# Mutating a minibinder against a HIRAN domain-containing protein

The target is a HIRAN domain-containing protein from Bacillota, possibly a single domain of it. Its site spans helices, strands and loops, mixing hydrophobic and charged side chains.

Target sequence: MYKELEPFIQVDDRLEFFRDIHNSFDKNAIEIRNMDGIKIGFVPQKDNVIFSRLMDAGKLLYGKVTNKELQGNWVKIYIGIYLQDL

Starting 91-residue binder: MLKIIYEILMKILEKIVEIISKIINELLEEEPESKEDIKLKEEILDILKEMMVKLKLKMAKLYRWWAKRNGEKDLKIKIQNISFNLYPKNQ

Predicted structure:
């Protein structure tokens, strides 16, 4: 149930990205998980090409939650995506 | 002292993640020649995926601990802002 995940996602939380390499709907799919390993969503297909390319090239990306927006029956999560360099 | 140790450790871990990612990509580009090769490839990919998940989660926890200690210095190089619906609405 989606309402059970909403309390686990807070502003300033770090999110991790994982390539979903067996996704039959999108070969560039990127799954989003929180720091506890809970699957929370996907990078939208319209946005994921450059990020999938960077990840496939071995670059490290992470997300930071900037806002949550309750939109009737669902929750929309806003994040910034960052390239983590050394 | 803790800052230097943290920075060195994170650099090491990030290189390990980079190596595992490259191995996964090379396996995905390899064309299996038999049904046994297909099964072996999938088993190896599952192992590498599990390692990647565990490693990234540990790195993220270490990063979060460090960021909180230093007043949220978690901005590196920002690529883009995006939004998404909370899983699983976008399956």
């Amino acid at each position: 149930m989606y309402k059970e995940l909403e309390p686990f996602i807070q502003v300033d939380d770090r999110l991790e990205f994982f390539r979903d390499i067996h996704n039959s709907f999108d070969k560039n799919a990127i799954e989003i998980r929180n720091m506890d390993g809970i699957k929370i969503g996907f990078v939208p297909q319209k946005d994921n090409v450059i990020f999938s390319r960077l990840m496939d090239a071995g670059k490290l990306l992470y997300g930071k939650v900037t806002n949550k927006e309750l939109q009737g029956n669902w929750v929309k999560i806003y994040i910034g995506i960052y390239l983590q360099d050394l | 002292m803790l800052k230097i140790i943290y920075e060195i450790l994170m650099k090491i871990l990030e290189k390990i993640v980079e190596i595992i990612s490259k191995i996964i990509n090379e396996l995905l580009e390899e064309e299996p020649e038999s049904k046994e090769d297909i099964k072996l490839k999938e088993e190896i990919l599952d192992i590498l995926k599990e390692m990647m998940v565990k490693l990234k989660l540990k790195m993220a926890k270490l990063y979060r601990w460090w960021a909180k200690r230093n007043g949220e210095k978690d901005l590196k190089i920002k690529i883009q802002n995006i939004s998404f619906n909370l899983y699983p609405k976008n399956q």

Every structure and binding outcome here comes from computation, and none from measurement. Each variant is compared with the parent, the best design so far. Mutations always belong to the binder.

## Lys78Glu and Gln91Lys

Q: Do Lys78Glu and Gln91Lys compromise binding relative to the parent?

A: Yes, they are predicted to. One reverses a strand charge and the other adds a terminal charge. Neither parent nor variant docks reliably, so contacts cannot say why.

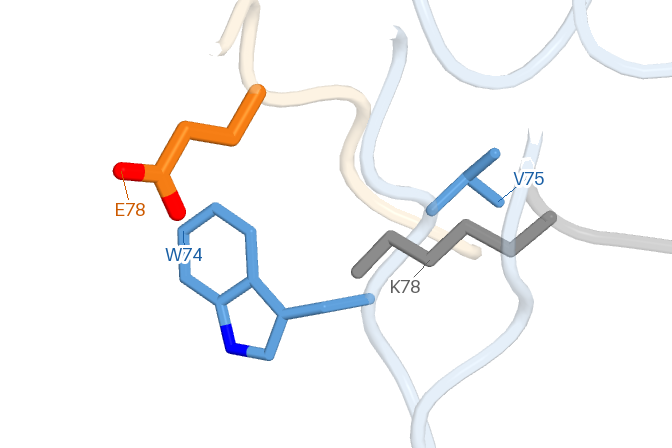
Lys78Glu near target Trp74 and Val75, with the old binder overlaid on the new pose; close-ups show old side chains gray, new ones orange and target residues blue. In every panel, a dashed line is a polar contact in that particular model; the text follows the consensus of the predictions, so the two can differ.

## Phe84Ser and Asn85Ser

Q: Do Phe84Ser and Asn85Ser weaken the interaction with the target?

A: Yes, the modelled interaction weakens. Two strand residues shrink, one losing an aromatic ring, but there is still no dependable pose to interpret.

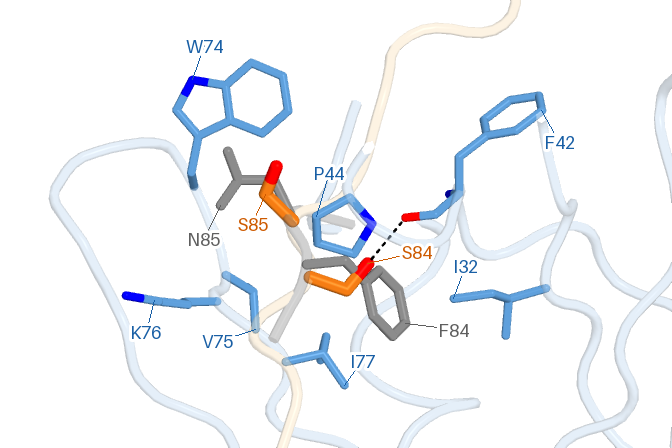
Phe84Ser and Asn85Ser with target Ile32, Phe42, Pro44 and Trp74 through Ile77.

## Lys49His

Q: Any binding penalty from Lys49His?

A: None; it's a predicted bonus. A credible pose appears, with His49, in the binder's second helix, resting against target Ile21. A compact, mostly neutral ring may suit hydrophobic surface better than charged lysine. This variant becomes the parent.

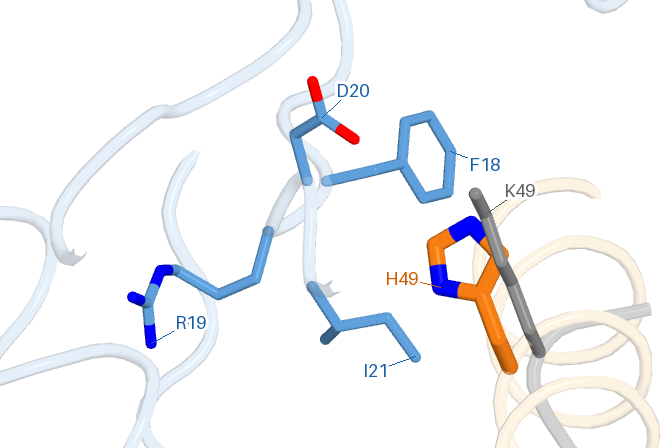
Lys49His with target Phe18, Arg19, Asp20 and Ile21.

## Ser83Leu

Q: What does Ser83Leu do to target engagement?

A: Engagement is probably much weaker. Ser83, on the binder's strand, lies against target Lys76 and Tyr78. With leucine the pose becomes uncertain, perhaps because the larger side chain crowds them.

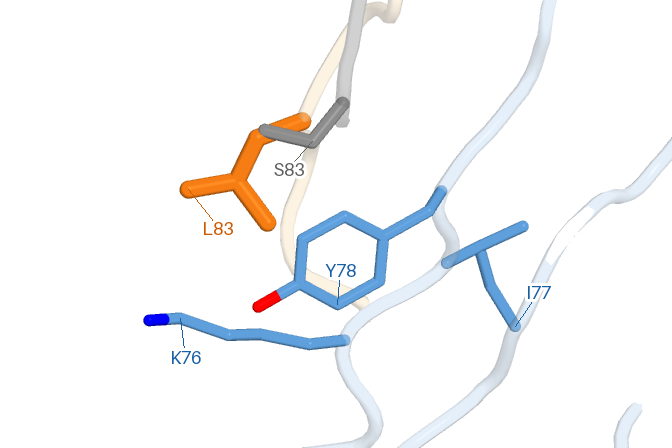
Ser83Leu with target Lys76, Ile77 and Tyr78.

## Phe84Trp and Pro88Gln

Q: What happens to binding in the Phe84Trp, Pro88Gln variant?

A: It likely goes down. Phe84 nestles among target Leu15, Ile32, Ile40, Pro44, Ile77 and Ile79, while loop residue Pro88 touches target Asn73. The variant has no reliable placement. Tryptophan may overfill the pocket, or losing proline may loosen the loop.

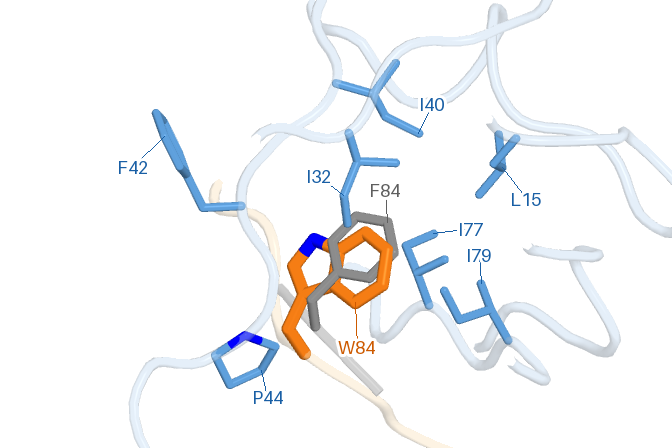
Phe84Trp with target Leu15, Ile32, Ile40, Pro44, Ile77 and Ile79.

## Leu57Asn and Leu86Val

Q: Do Leu57Asn and Leu86Val compromise binding?

A: Yes, severely, by prediction. In the parent, helical Leu57 meets target Phe18 and Met35, and loop residue Leu86 meets target Tyr2, Leu5, Ile9, Ile40, Val75 and Ile77. Making one polar and shortening the other plausibly costs hydrophobic packing, and no dependable pose remains.

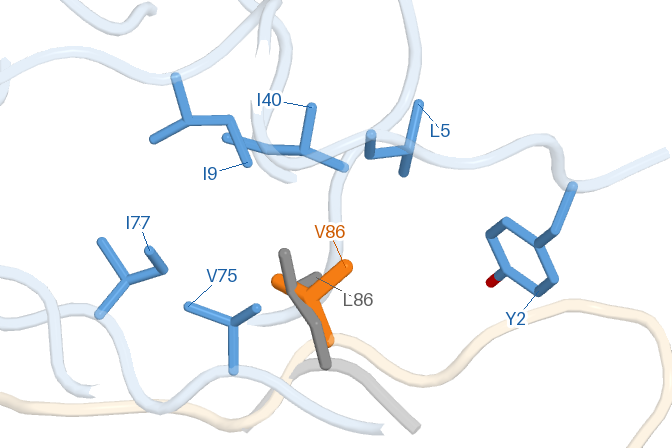
Leu86Val with target Tyr2, Leu5, Ile9, Ile40, Val75 and Ile77.

## Lys76Pro

Q: Does Lys76Pro weaken the interaction?

A: No, the modelled interaction tightens. Lys76, in the loop before the binder's strand, only grazes target Tyr62 and Leu83; proline packs against target Tyr82 and may stiffen the strand's entrance.

The pose shifts. Some first-helix contacts go, but binder Asp46 forms a salt bridge with target Arg53, and His49 settles on target Val49 and Ile50. Pro76 carries forward.

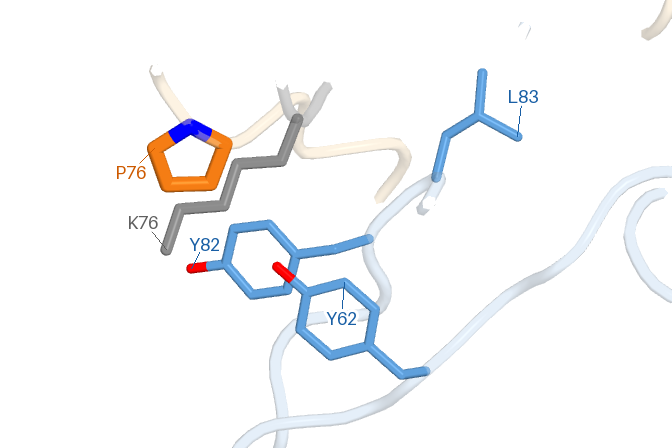
Lys76Pro with target Tyr62, Tyr82 and Leu83.

## Tyr87Phe and Asn90Leu

Q: Any binding penalty from Tyr87Phe and Asn90Leu?

A: Yes, a large predicted penalty. In the binder's tail, Tyr87 lies along target Lys39 through Phe42, with a backbone hydrogen bond to Ile40; Asn90 has no lasting partner. The variant docks uncertainly. Either the lost hydroxyl or the added greasy side chain could be responsible.

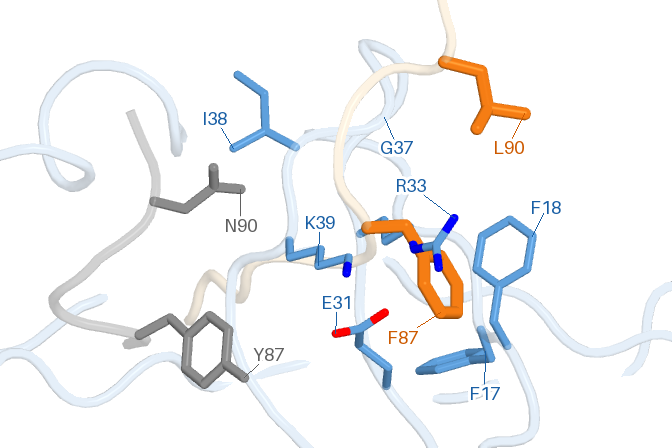
Tyr87Phe and Asn90Leu, overlaid on the parent's pose, with target Phe17, Phe18, Glu31, Arg33 and Lys39.

## Gln80Arg

Q: What consequence does Gln80Arg have for engagement?

A: Probably far weaker engagement. Arginine keeps glutamine's packing on target Phe51 and backbone bond to Ile81, and adds a salt bridge to target Asp47. But the pose moves, breaking binder Asp46's bridge to Arg53 and His49's packing on Val49 and Ile50. The new charge pair apparently cannot repay those losses.

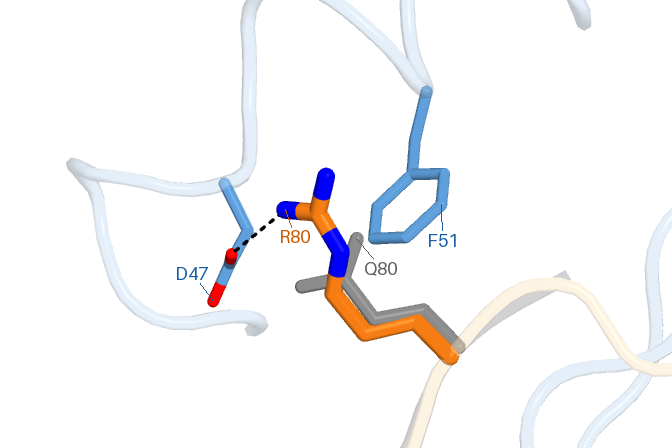
Gln80Arg with target Asp47 and Phe51.

## Ile82Arg and Phe84His

Q: What happens to binding with Ile82Arg and Phe84His?

A: It likely drops sharply. Ile82 sits against target Val43, Asp47, Phe51, Ile79 and Ile81, and Phe84 fills its hydrophobic pocket. The variant loses its reliable pose, plausibly because burying polar groups there is costly.

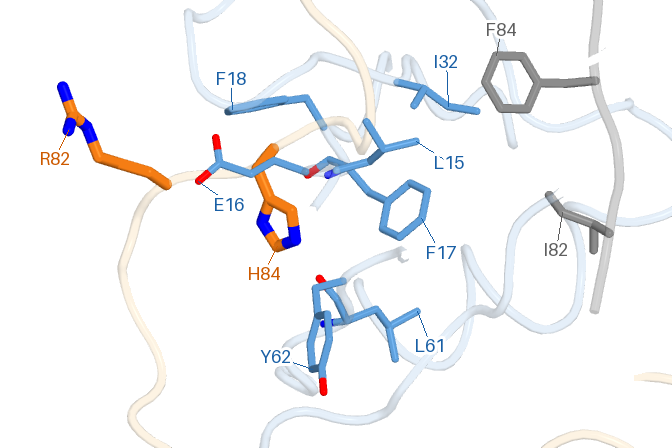
Ile82Arg and Phe84His, overlaid on the parent's pose, with target Leu15 through Phe18, Ile32, Leu61 and Tyr62.

## Gln80Met

Q: Does Gln80Met compromise binding?

A: Yes, in the model it does. Methionine keeps the backbone bond but packs on target Ile81 instead of Phe51. Binder Ile79 and Ile82 also lose Phe51, which may explain the decline.

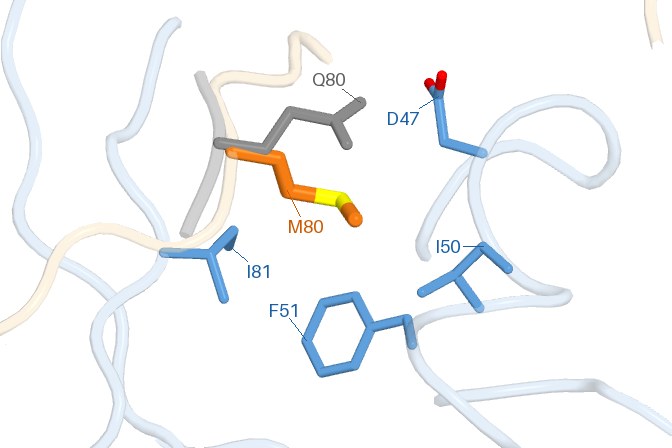
Gln80Met with target Asp47, Ile50, Phe51 and Ile81.

## Leu28Phe

Q: Does Leu28Phe weaken the interaction?

A: Yes, greatly, according to the prediction. Neither side chain at this first-helix position holds a target contact. Binder Gln80 gains a hydrogen bond to target Asp47, but the second helix loses packing on target Arg53 and Lys59. The ring may disturb how the binder's helices fit together.

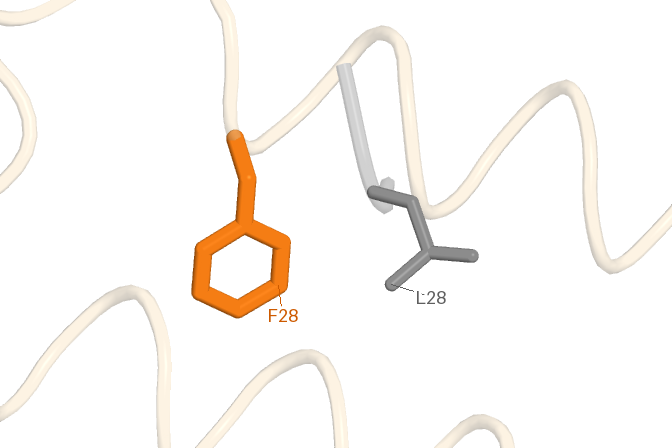
Leu28Phe, with the old binder overlaid on the new pose and no target residue close enough to draw.

## Ile77Leu

Q: Any binding penalty from Ile77Leu?

A: Yes, a heavy one is expected. Leucine preserves the backbone bond to target Leu83 but loses isoleucine's packing on target Leu83 and Leu86. The pose shifts, undoing the Asp46 bridge and His49's packing on Val49 and Ile50. Isoleucine's branching near the backbone may suit this strand position better.

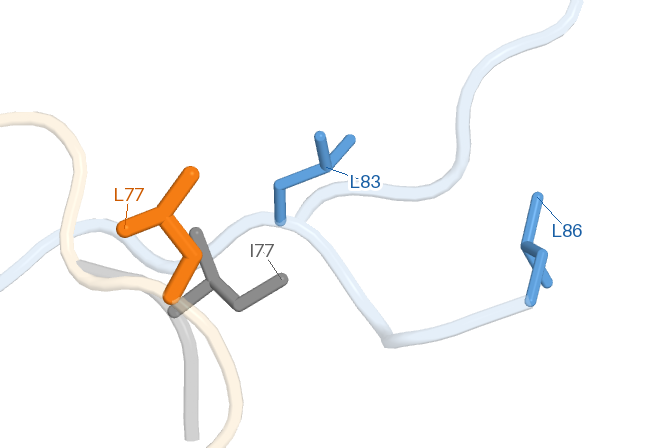
Ile77Leu with target Leu83 and Leu86.

## Lys56Phe and Ile79Leu

Q: What do Lys56Phe and Ile79Leu do to engagement?

A: They probably strengthen it. Lys56 only brushes target Ile50, whereas phenylalanine reaches from the second helix onto Ile50 and Leu54, a sensible hydrophobic match. Leu79 retains isoleucine's packing on target Phe51 and Leu83. The two effects are not separated, and both mutations join the parent.

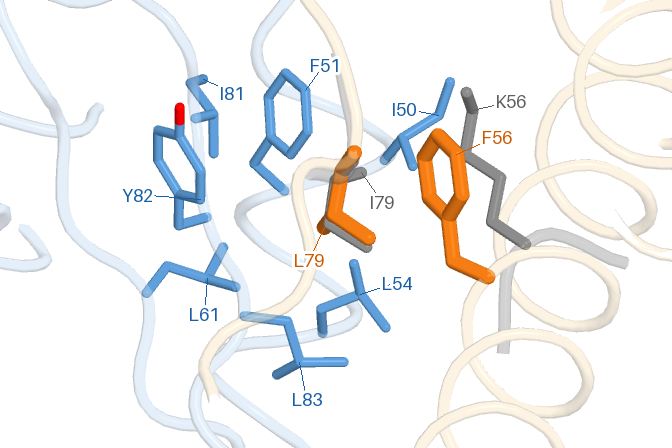
Lys56Phe and Ile79Leu with target Ile50, Phe51, Leu54, Ile81 and Leu83.

## Asp74Val

Q: What happens to binding in the Asp74Val variant?

A: It likely goes up. Neither residue at this loop position steadily touches the target, so contacts leave the gain unexplained. Val74 is kept.

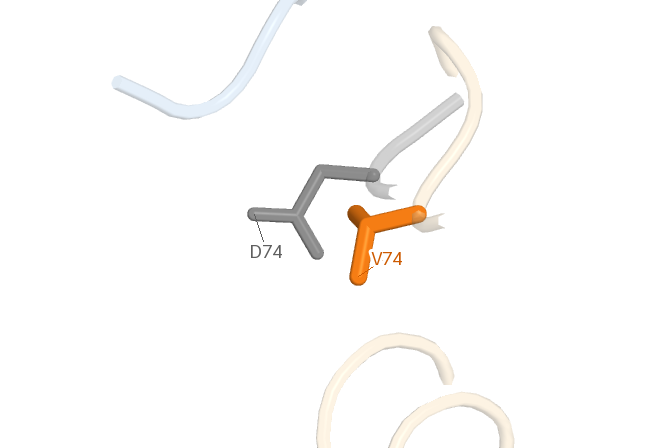
Asp74Val, with no target residue close enough to draw.

## Leu28Phe and Gln80Met

Q: Do Leu28Phe and Gln80Met together compromise binding?

A: Yes, the predicted loss is large. Phe28 gives up leucine's faint touch on target Lys46, while Met80 keeps Phe51 and adds packing on target Asp47. These small changes explain little, though each mutation also fared poorly alone.

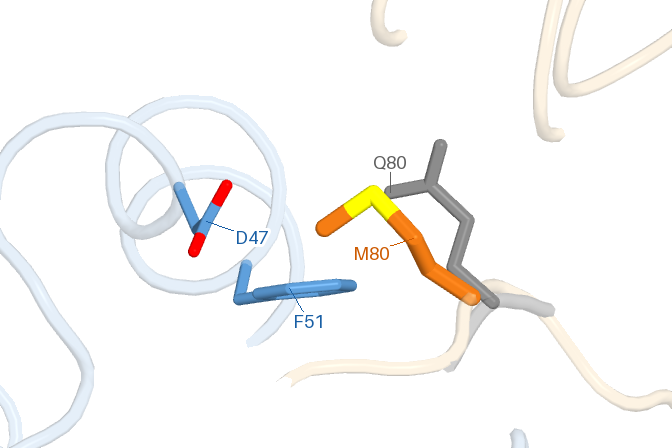
Gln80Met with target Asp47 and Phe51.

## Leu28Phe in the current parent

Q: Does Leu28Phe alone weaken this parent's interaction?

A: Yes, the modelled interaction is much weaker, even with Gln80 intact. Phe28 again finds no partner. Binder Pro76 loses target Tyr62 while His49 and Leu79 gain contacts, so an indirect effect on the fold remains plausible.

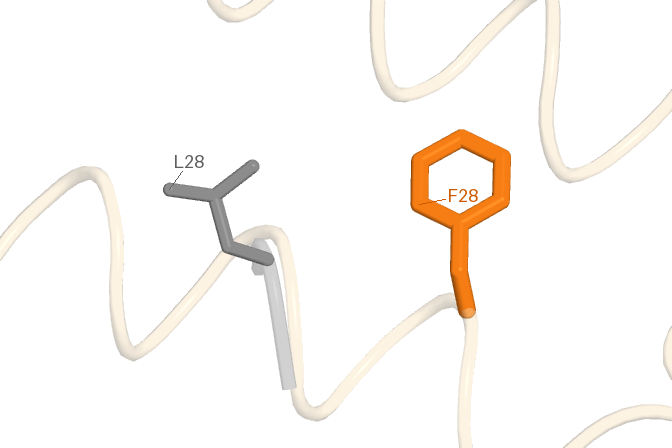
Leu28Phe, with the old binder overlaid on the new pose and no target residue near enough to show.

## Lys89Asn

Q: Any binding penalty from Lys89Asn?

A: None is predicted, and no real bonus either. Lys89, in the tail, has no steady partner; asparagine just skims target Leu5, and binder Tyr87 loses target Tyr2. The position seems peripheral, and the parent stays.

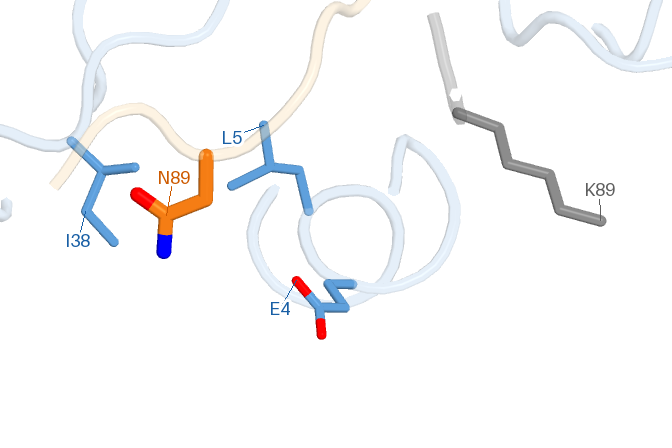
Lys89Asn, with the old binder overlaid on the new pose, near target Glu4, Leu5 and Ile38.

## His49Phe

Q: What does His49Phe do to engagement?

A: It probably weakens it greatly. Both rings pack on target Val49 and Ile50, so contacts don't account for the loss. Histidine's smaller size or polarity may matter.

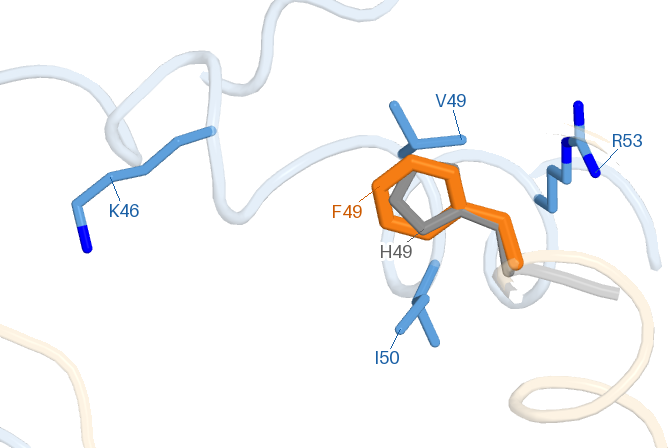
His49Phe with target Lys46, Val49, Ile50 and Arg53.

## What this target wants

The best design carries Lys49His, Lys56Phe, Asp74Val, Lys76Pro and Ile79Leu. It is predicted to bind far better than the start, with a confidently modelled interface.

Final sequence: MLKIIYEILMKILEKIVEIISKIINELLEEEPESKEDIKLKEEILDILHEMMVKLFLKMAKLYRWWAKRNGEKVLPIKLQNISFNLYPKNQ

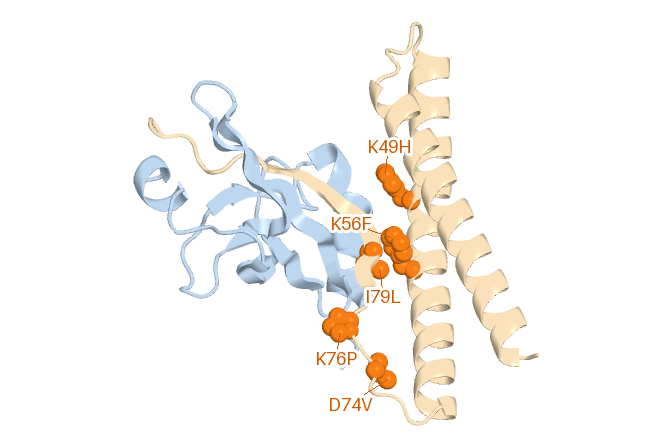
The final complex, with the target pale blue, the binder pale orange and side chains that differ from the start as orange spheres.

The predictions favor a binder segment, residues 77 to 86, that pairs its backbone with the target's strand from Val75 to Leu83. It needs hydrophobic side chains of the right shape: Ile77, Leu79 and Ile82, then Phe84 in the pocket around target Leu15, Ile32 and Ile40, and Leu86 beside target Ile9. They also favor Pro76 at the entrance, neutral polar Gln80 and small Ser83.

On the second helix, they favor His49 with hydrophobic Met52, Val53, Phe56 and Leu57 covering the target's Val49, Ile50 and Leu54. Binder Asp46 and Glu50 pair with target Arg53, and binder Arg64 with target Asp85.

The modelled outcomes argue against phenylalanine at binder positions 28 or 49, leucine at 77 or 83, and arginine or methionine at 80. Less directly, since these came in pairs, they discourage resizing Phe84 or making the hydrophobic anchors polar.